Design review of a nanobody against a HicB-like antitoxin domain

This site asks a binder to cover exposed aromatic rings and a helix face while accommodating charged side chains and a strand's polar backbone. The target is the HicB-like antitoxin of toxin-antitoxin system domain-containing protein. All structures here, and all gains, losses and neutral effects, are computed rather than measured.

Target sequence: MRYQVKLKKTEEGYAVWCPTWPGCWSQGDTEEEALENIKDAIQAYLETLEELNQDAESYYVEVG

Starting nanobody: QVQLVESGGGLVQAGGSLRLSCAASGNILDNKDYGWYRQTPGSQRELVATIQYFAYIGAGNTNYVDSVKGRFTISGDNAKNTVYLQMSSLKPEDTAVYYCNLKTFDIETITLSSYWGQGTQVTVSS

Co-folded model of the target and the binder:
Amino acid sequence: MRYQVKLKKTEEGYAVWCPTWPGCWSQGDTEEEALENIKDAIQAYLETLEELNQDAESYYVEVG
Amino acid sequence: QVQLVESGGGLVQAGGSLRLSCAASGNILDNKDYGWYRQTPGSQRELVATIQYFAYIGAGNTNYVDSVKGRFTISGDNAKNTVYLQMSSLKPEDTAVYYCNLKTFDIETITLSSYWGQGTQVTVSS
Repeated sequence: MRYQVKLKKTEEGYAVWCPTWPGCWSQGDTEEEALENIKDAIQAYLETLEELNQDAESYYVEVG
Repeated sequence: QVQLVESGGGLVQAGGSLRLSCAASGNILDNKDYGWYRQTPGSQRELVATIQYFAYIGAGNTNYVDSVKGRFTISGDNAKNTVYLQMSSLKPEDTAVYYCNLKTFDIETITLSSYWGQGTQVTVSS
């Protein structure tokens, strides 16, 4: 599964986040570390969303 | 603006337990990553455990260094901006100063911030 992420070098290290889900973020001391860490954050984020939504009914809508 | 205060360190015999606390105060962002680090004299600080909170969904994602897996548990009371490190089955090699770290991410300004506490000594005697 491919996910788009954005990355920015800061004085505190590299910040990395998902533009689709801004609460899904990570960081690292290097670009490679940040990109690796966001994979774990994405997995945890999606698992948490699944758990939060498991008791609600699913509906489908078309946009546009 | 953000301050971290660790507590709960002390002297304990090998095999014993301690619970560290880190209270964060100030303007704490919802996108936050708490970490416990430890340091012995002459060495770099090493990561022990992290708990990451995602804005709006609240649940923490935890990670541990291999040497503490199964013995240490990081947890948090996010409403109080407090994290804990429950240390069990302590070994003399766990002796160190333990530091709390908080990293926050502000998506509106794309800003990463990092804050450190002053540390709490943990000493494990054999």

Numbering is sequential along each chain. Each mutant is made from the working design, the best nanobody so far.

Ile110Trp/Ser114Tyr alters CDR3, where Ile110 touches target Lys8 and Trp17, and Ser114 touches target Glu12. The mutant is predicted to be a comparable hit to the starting design. Both positions keep their partners and Tyr114 hydrogen-bonds to target Gln27, but binder Ile107 leaves target Trp17, perhaps offsetting that bond.

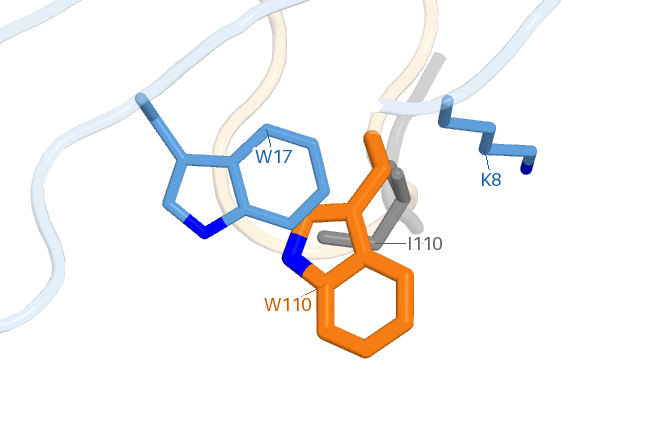
Ile110Trp is shown with the old side chain gray, the new one orange, and target Lys8 and Trp17 blue. Dashes in these pictures mark polar contacts in a single prediction; the description keeps to bonds found in a majority of the models.

Asn31Met/Asp33Thr replaces two CDR1 residues lying against target Trp25. This binder is predicted to stick better, and becomes the working design. Met31 reaches target Gly23 as well as Trp25, which Thr33 only grazes. The backbones of binder Tyr53 and Ala55 gain hydrogen bonds to target Trp25 and Gly23, respectively. Less polar surroundings for the ring may help seat CDR2, though neither mutation is tested alone.

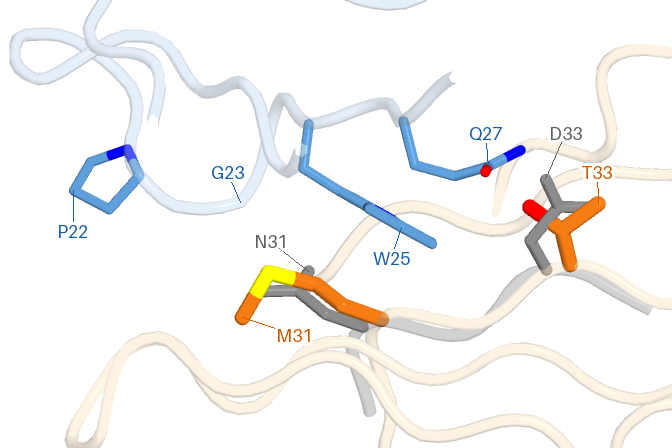
Asn31Met/Asp33Thr is shown with target Gly23 and Trp25.

Lys103Tyr/Ser114Arg changes a lysine resting on target Gln27 and a serine now just brushing target Glu12. The computed outcome is no real change in binding. Tyr103 and Arg114 lie against those same partners, with no salt bridge evident.

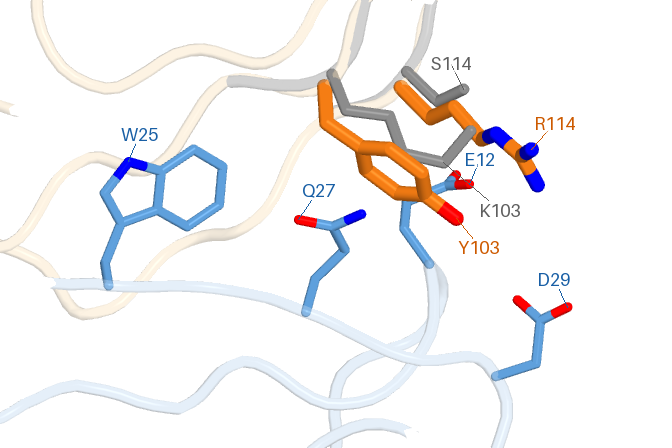
Lys103Tyr/Ser114Arg is shown with target Glu12 and Gln27.

Gln52Ser/Phe105Tyr shortens a glutamine hydrogen-bonded to the target's Trp25 backbone and adds a hydroxyl to a ring touching target Ala15, Trp17 and Trp25. Afterward, the binder is expected to bind more loosely. Ser52 seems too short to reach, and binder Tyr105 and Ile107 both lose target Trp17, so either mutation could be responsible.

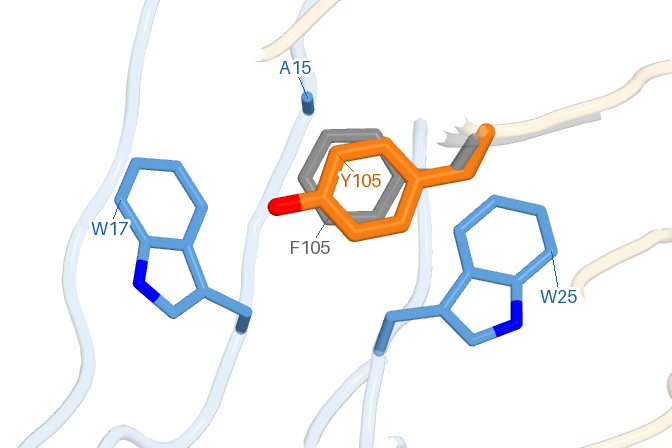
Phe105Tyr is shown with target Ala15, Trp17 and Trp25.

Lys103Leu/Leu112Ile changes two neighbors of target Gln27, with Leu112 also spanning target Glu12 through Ala15. The modelled hit is comparable to the working design. Both new residues still meet Gln27, and Ile112 retains Glu12 and Ala15, suggesting that the lysine's charge is dispensable.

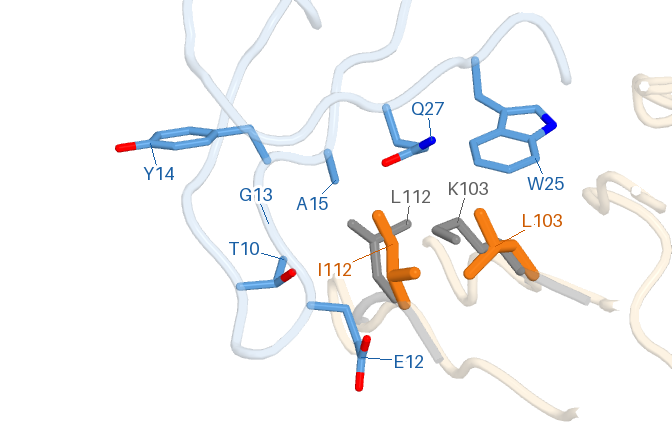
Lys103Leu/Leu112Ile is shown with target Glu12, Ala15 and Gln27.

Ala55Thr enlarges a CDR2 residue joined to target Gly23 by a hydrogen bond between backbones. This binder is predicted to stick worse. That bond disappears, as does the one from binder Tyr53 to target Trp25. A branched side chain probably disturbs the loop's close approach.

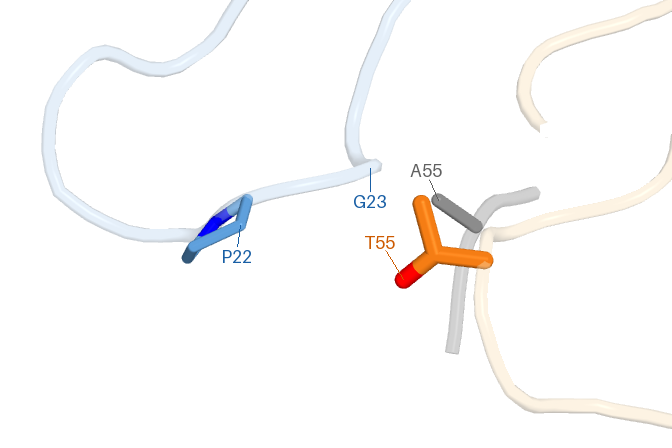
Ala55Thr is shown with target Pro22 and Gly23.

Met31Asn/Thr104Glu reverts the methionine lying on target Gly23 and Trp25 and puts a charge at a position with no steady target contact. The predicted outcome is a loss of binding. Asn31 keeps only Trp25, which Glu104 merely skims, and the backbone bonds from binder Tyr53 and Ala55 vanish. This fits methionine supporting CDR2, although the glutamate may also contribute.

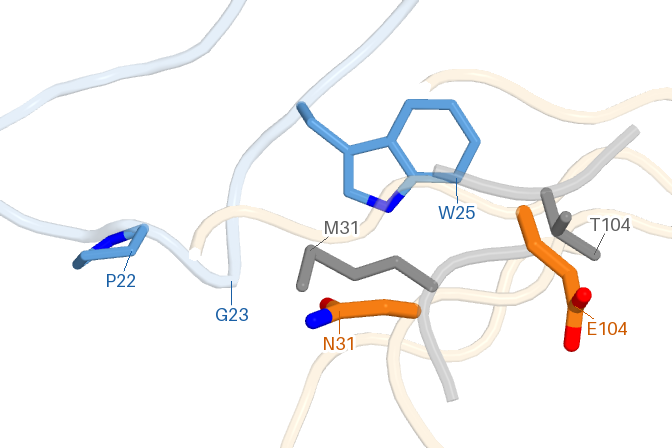
Met31Asn/Thr104Glu is shown with target Gly23 and Trp25.

Ile57Val/Phe105Pro trims an isoleucine on target helix residues Tyr45, Thr48 and Leu52, and removes the ring contacting target Ala15, Trp17 and Trp25. The binder is then expected to bind far more loosely. No reliable bound arrangement emerges; plausibly both patches lose nonpolar cover, and proline may distort CDR3.

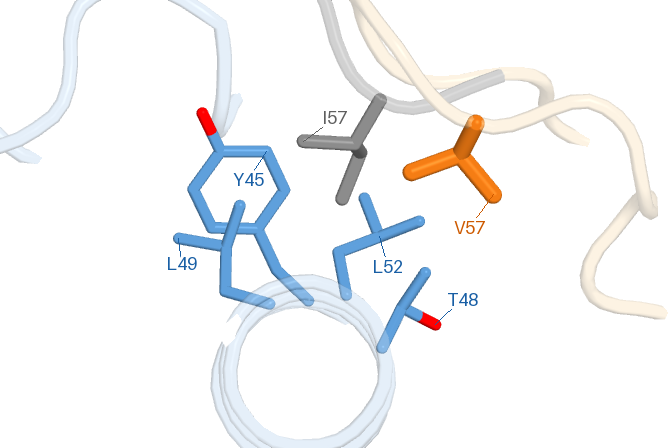
Ile57Val is shown with target Tyr45, Thr48 and Leu52.

Met31Val/Leu112Trp shortens the side chain on target Gly23 and Trp25 and enlarges the one along target Glu12 through Ala15 and Gln27. The prediction is a far weaker hit. The binder cannot be placed with confidence, so lost reach and crowding are only possible explanations.

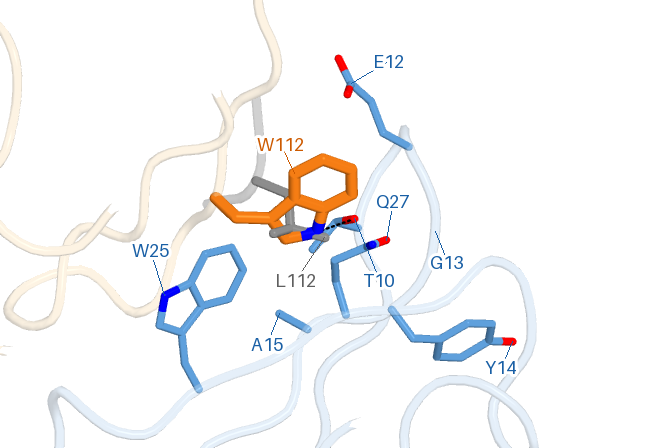
Leu112Trp is shown with target Glu12, Ala15 and Gln27.

Thr33Ile/Phe54Leu replaces a threonine grazing target Trp25 and a ring set against target Ala41, Ala44 and Tyr45. This binder is computed to stick worse. Ile33 now rests on Trp25, but Leu54 holds only Tyr45, and binder Ile57 and Ala59 also lose helix contacts. Leucine probably cannot fill the space over the small alanines.

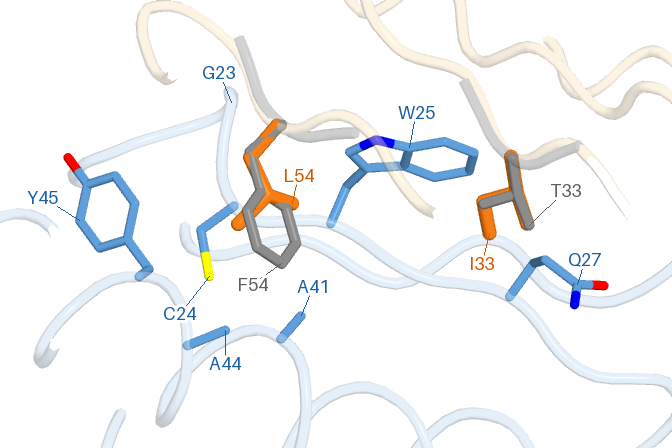
Thr33Ile/Phe54Leu is shown with target Trp25, Ala41, Ala44 and Tyr45.

Gln52Trp puts a large ring in place of the amide bonded to the target's Trp25 backbone. The modelled outcome is a loss of binding. Trp52 lies against target Trp25 and Ser26 without the hydrogen bond, suggesting that added bulk cannot replace a polar partner for this strand.

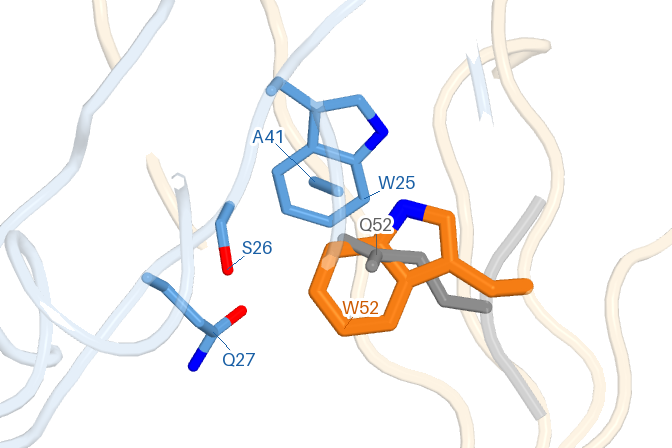
Gln52Trp is shown with target Trp25 and Ser26.

Phe54Ile/Ile107Met exchanges the ring on target Ala41, Ala44 and Tyr45 and the isoleucine on target Trp17. Afterward, looser binding is predicted. The pose is too uncertain for contacts to explain this, though the result fits a preference for a ring at binder position 54.

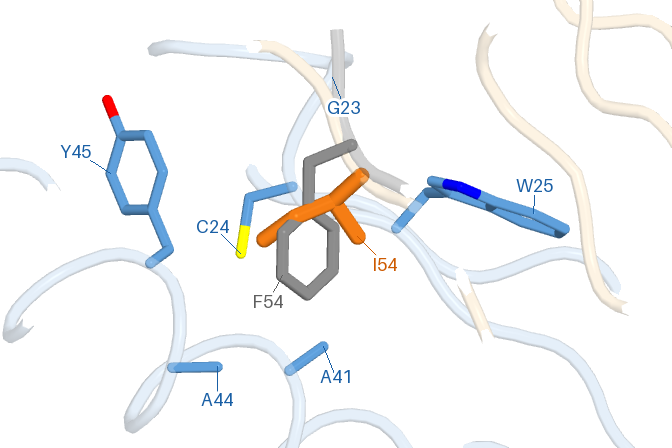
Phe54Ile is shown with target Ala41, Ala44 and Tyr45.

Met31Phe makes the side chain on target Gly23 and Trp25 aromatic. The mutant is a weaker predicted hit, with no dependable pose. A rigid ring may fit poorly where a flexible, unbranched chain can settle.

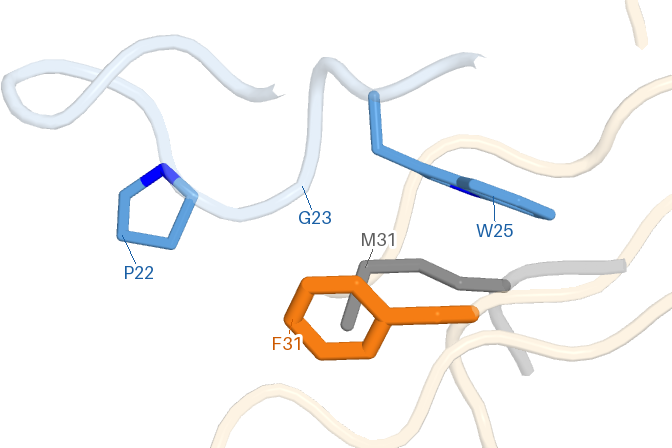
Met31Phe is shown with target Pro22, Gly23 and Trp25.

Phe54Gly/Lys103Ile removes the ring from target Ala41, Ala44 and Tyr45 and replaces the lysine on target Gln27. This binder is expected to stick worse. Ile103 keeps Gln27, but Gly54 has no hold on the helix, and binder Ala55 loses its bond to target Gly23. The missing ring is the likelier cause, since other replacements of Lys103 appear tolerated.

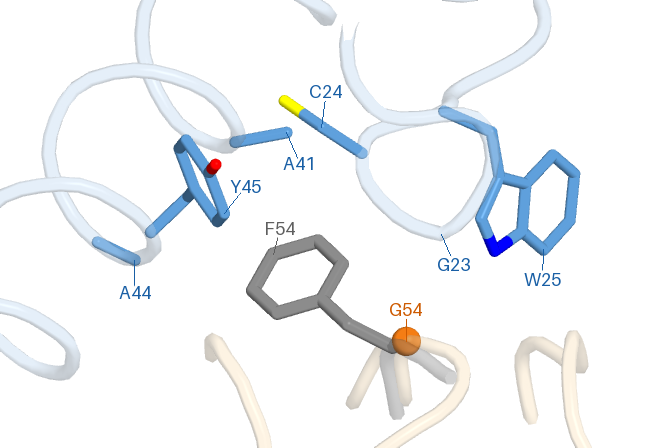
Phe54Gly is shown with target Gly23, Ala41, Ala44 and Tyr45.

Thr104Val swaps a hydroxyl for a methyl in a CDR3 residue lacking steady target contact. The predicted outcome is a gain in binding, and the mutation is carried forward. Val104 has no steady contact either. Binder Gln52 gains packing against target Trp25 and Ser26, while binder Leu112 trades target Gly13 through Ala15 for Thr10. Direct contacts do not explain the gain; valine may stabilize the loop's shape.

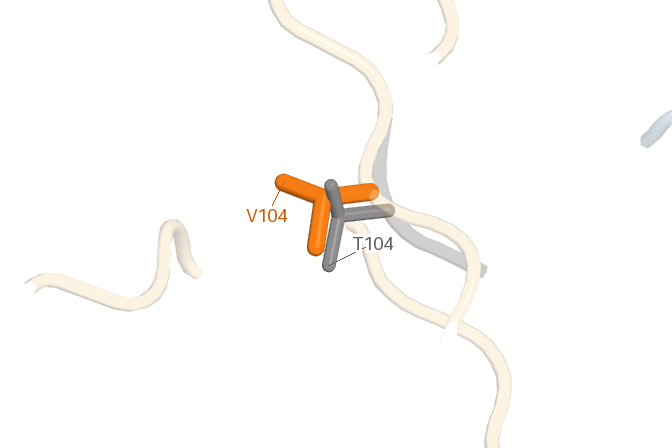
Thr104Val is shown with no target residue close enough to draw.

Gln52Asn/Ala59Gly shortens the amide bonded to the target's Trp25 backbone and lying beside Ser26, and removes a methyl touching target Thr48. The binder is then predicted to bind far tighter, and becomes the working design. Asn52 keeps the backbone bond and also hydrogen-bonds to Trp25 itself. Gly59 loses its contact, but binder Thr33, Ile57 and Asn61 reach target Gln27, Leu49 and Ala41, respectively. A shorter amide and a more flexible loop may allow closer seating, though their contributions cannot be separated.

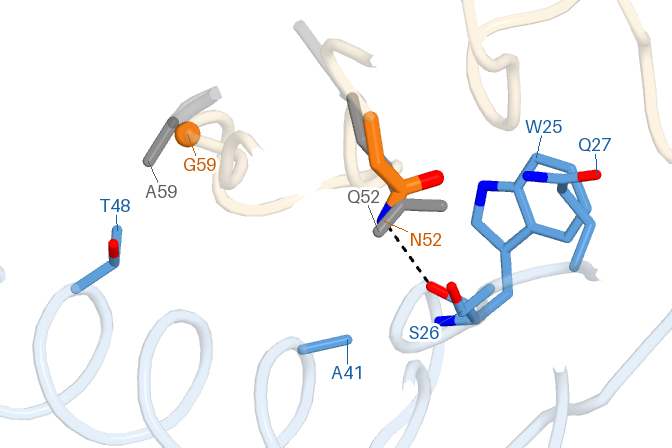
Gln52Asn/Ala59Gly is shown with target Trp25, Ser26 and Thr48.

Phe105Ile/Ser113Asn replaces the ring on target Ala15, Trp17 and Trp25 and a serine brushing target Glu12. The computed hit is weaker than the working design. Ile105 retains only Trp25, Asn113 finds no steady partner, and binder Ile107 leaves target Trp17. Lost packing probably outweighs a new bond from the binder's Ile110 backbone to target Lys8.

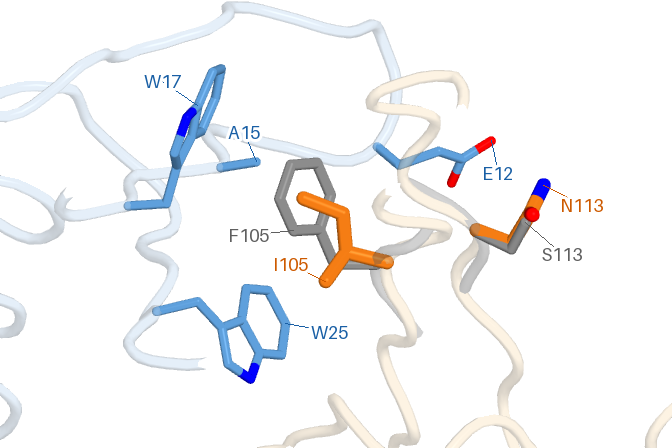
Phe105Ile/Ser113Asn is shown with target Glu12, Ala15, Trp17 and Trp25.

Ile110Arg introduces a charge where isoleucine touches target Lys8 and Trp17. This binder is predicted to stick about as well as the working design, which stays unchanged. Arg110 keeps both contacts and adds a backbone hydrogen bond to Lys8. Its hydrocarbon stem presumably stands in for isoleucine.

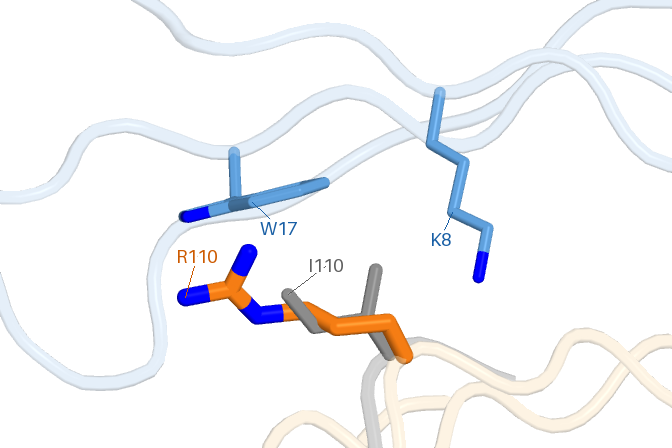
Ile110Arg is shown with target Lys8 and Trp17.

The best design overall carries Asn31Met/Asp33Thr/Gln52Asn/Ala59Gly/Thr104Val. It is predicted to bind far better than the start, with a confidently modelled interface.

Final sequence: QVQLVESGGGLVQAGGSLRLSCAASGNILDMKTYGWYRQTPGSQRELVATINYFAYIGGGNTNYVDSVKGRFTISGDNAKNTVYLQMSSLKPEDTAVYYCNLKVFDIETITLSSYWGQGTQVTVSS

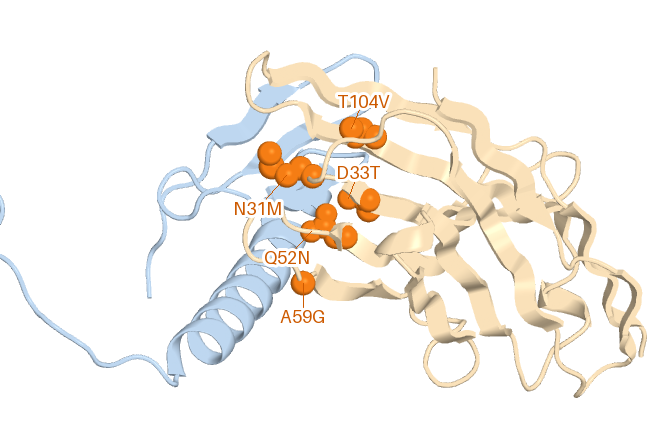
The final complex is shown with the target pale blue, the binder pale orange, and side chains that differ from the start as orange spheres.

The predictions favor a binder that surrounds target Trp25 with both nonpolar packing and hydrogen bonds. On the binder, that means flexible Met31, an amide at position 52 (best as Asn52 together with Gly59), and small Ala55, whose backbone meets the target along with that of Tyr53. They also favor binder Phe54 and Ile57 against the helix, Phe105 against the target's Trp17 and Trp25, and Val104 behind the interface. Binder positions 103, 110 and 114 appear tolerant of varied chemistry.

The predictions disfavor a ring at binder position 31 or 52 and threonine at 55. On the less direct evidence of paired mutations, they also disfavor replacing either Phe54 or Phe105, and the largest computed losses come with Ile57Val/Phe105Pro and Met31Val/Leu112Trp.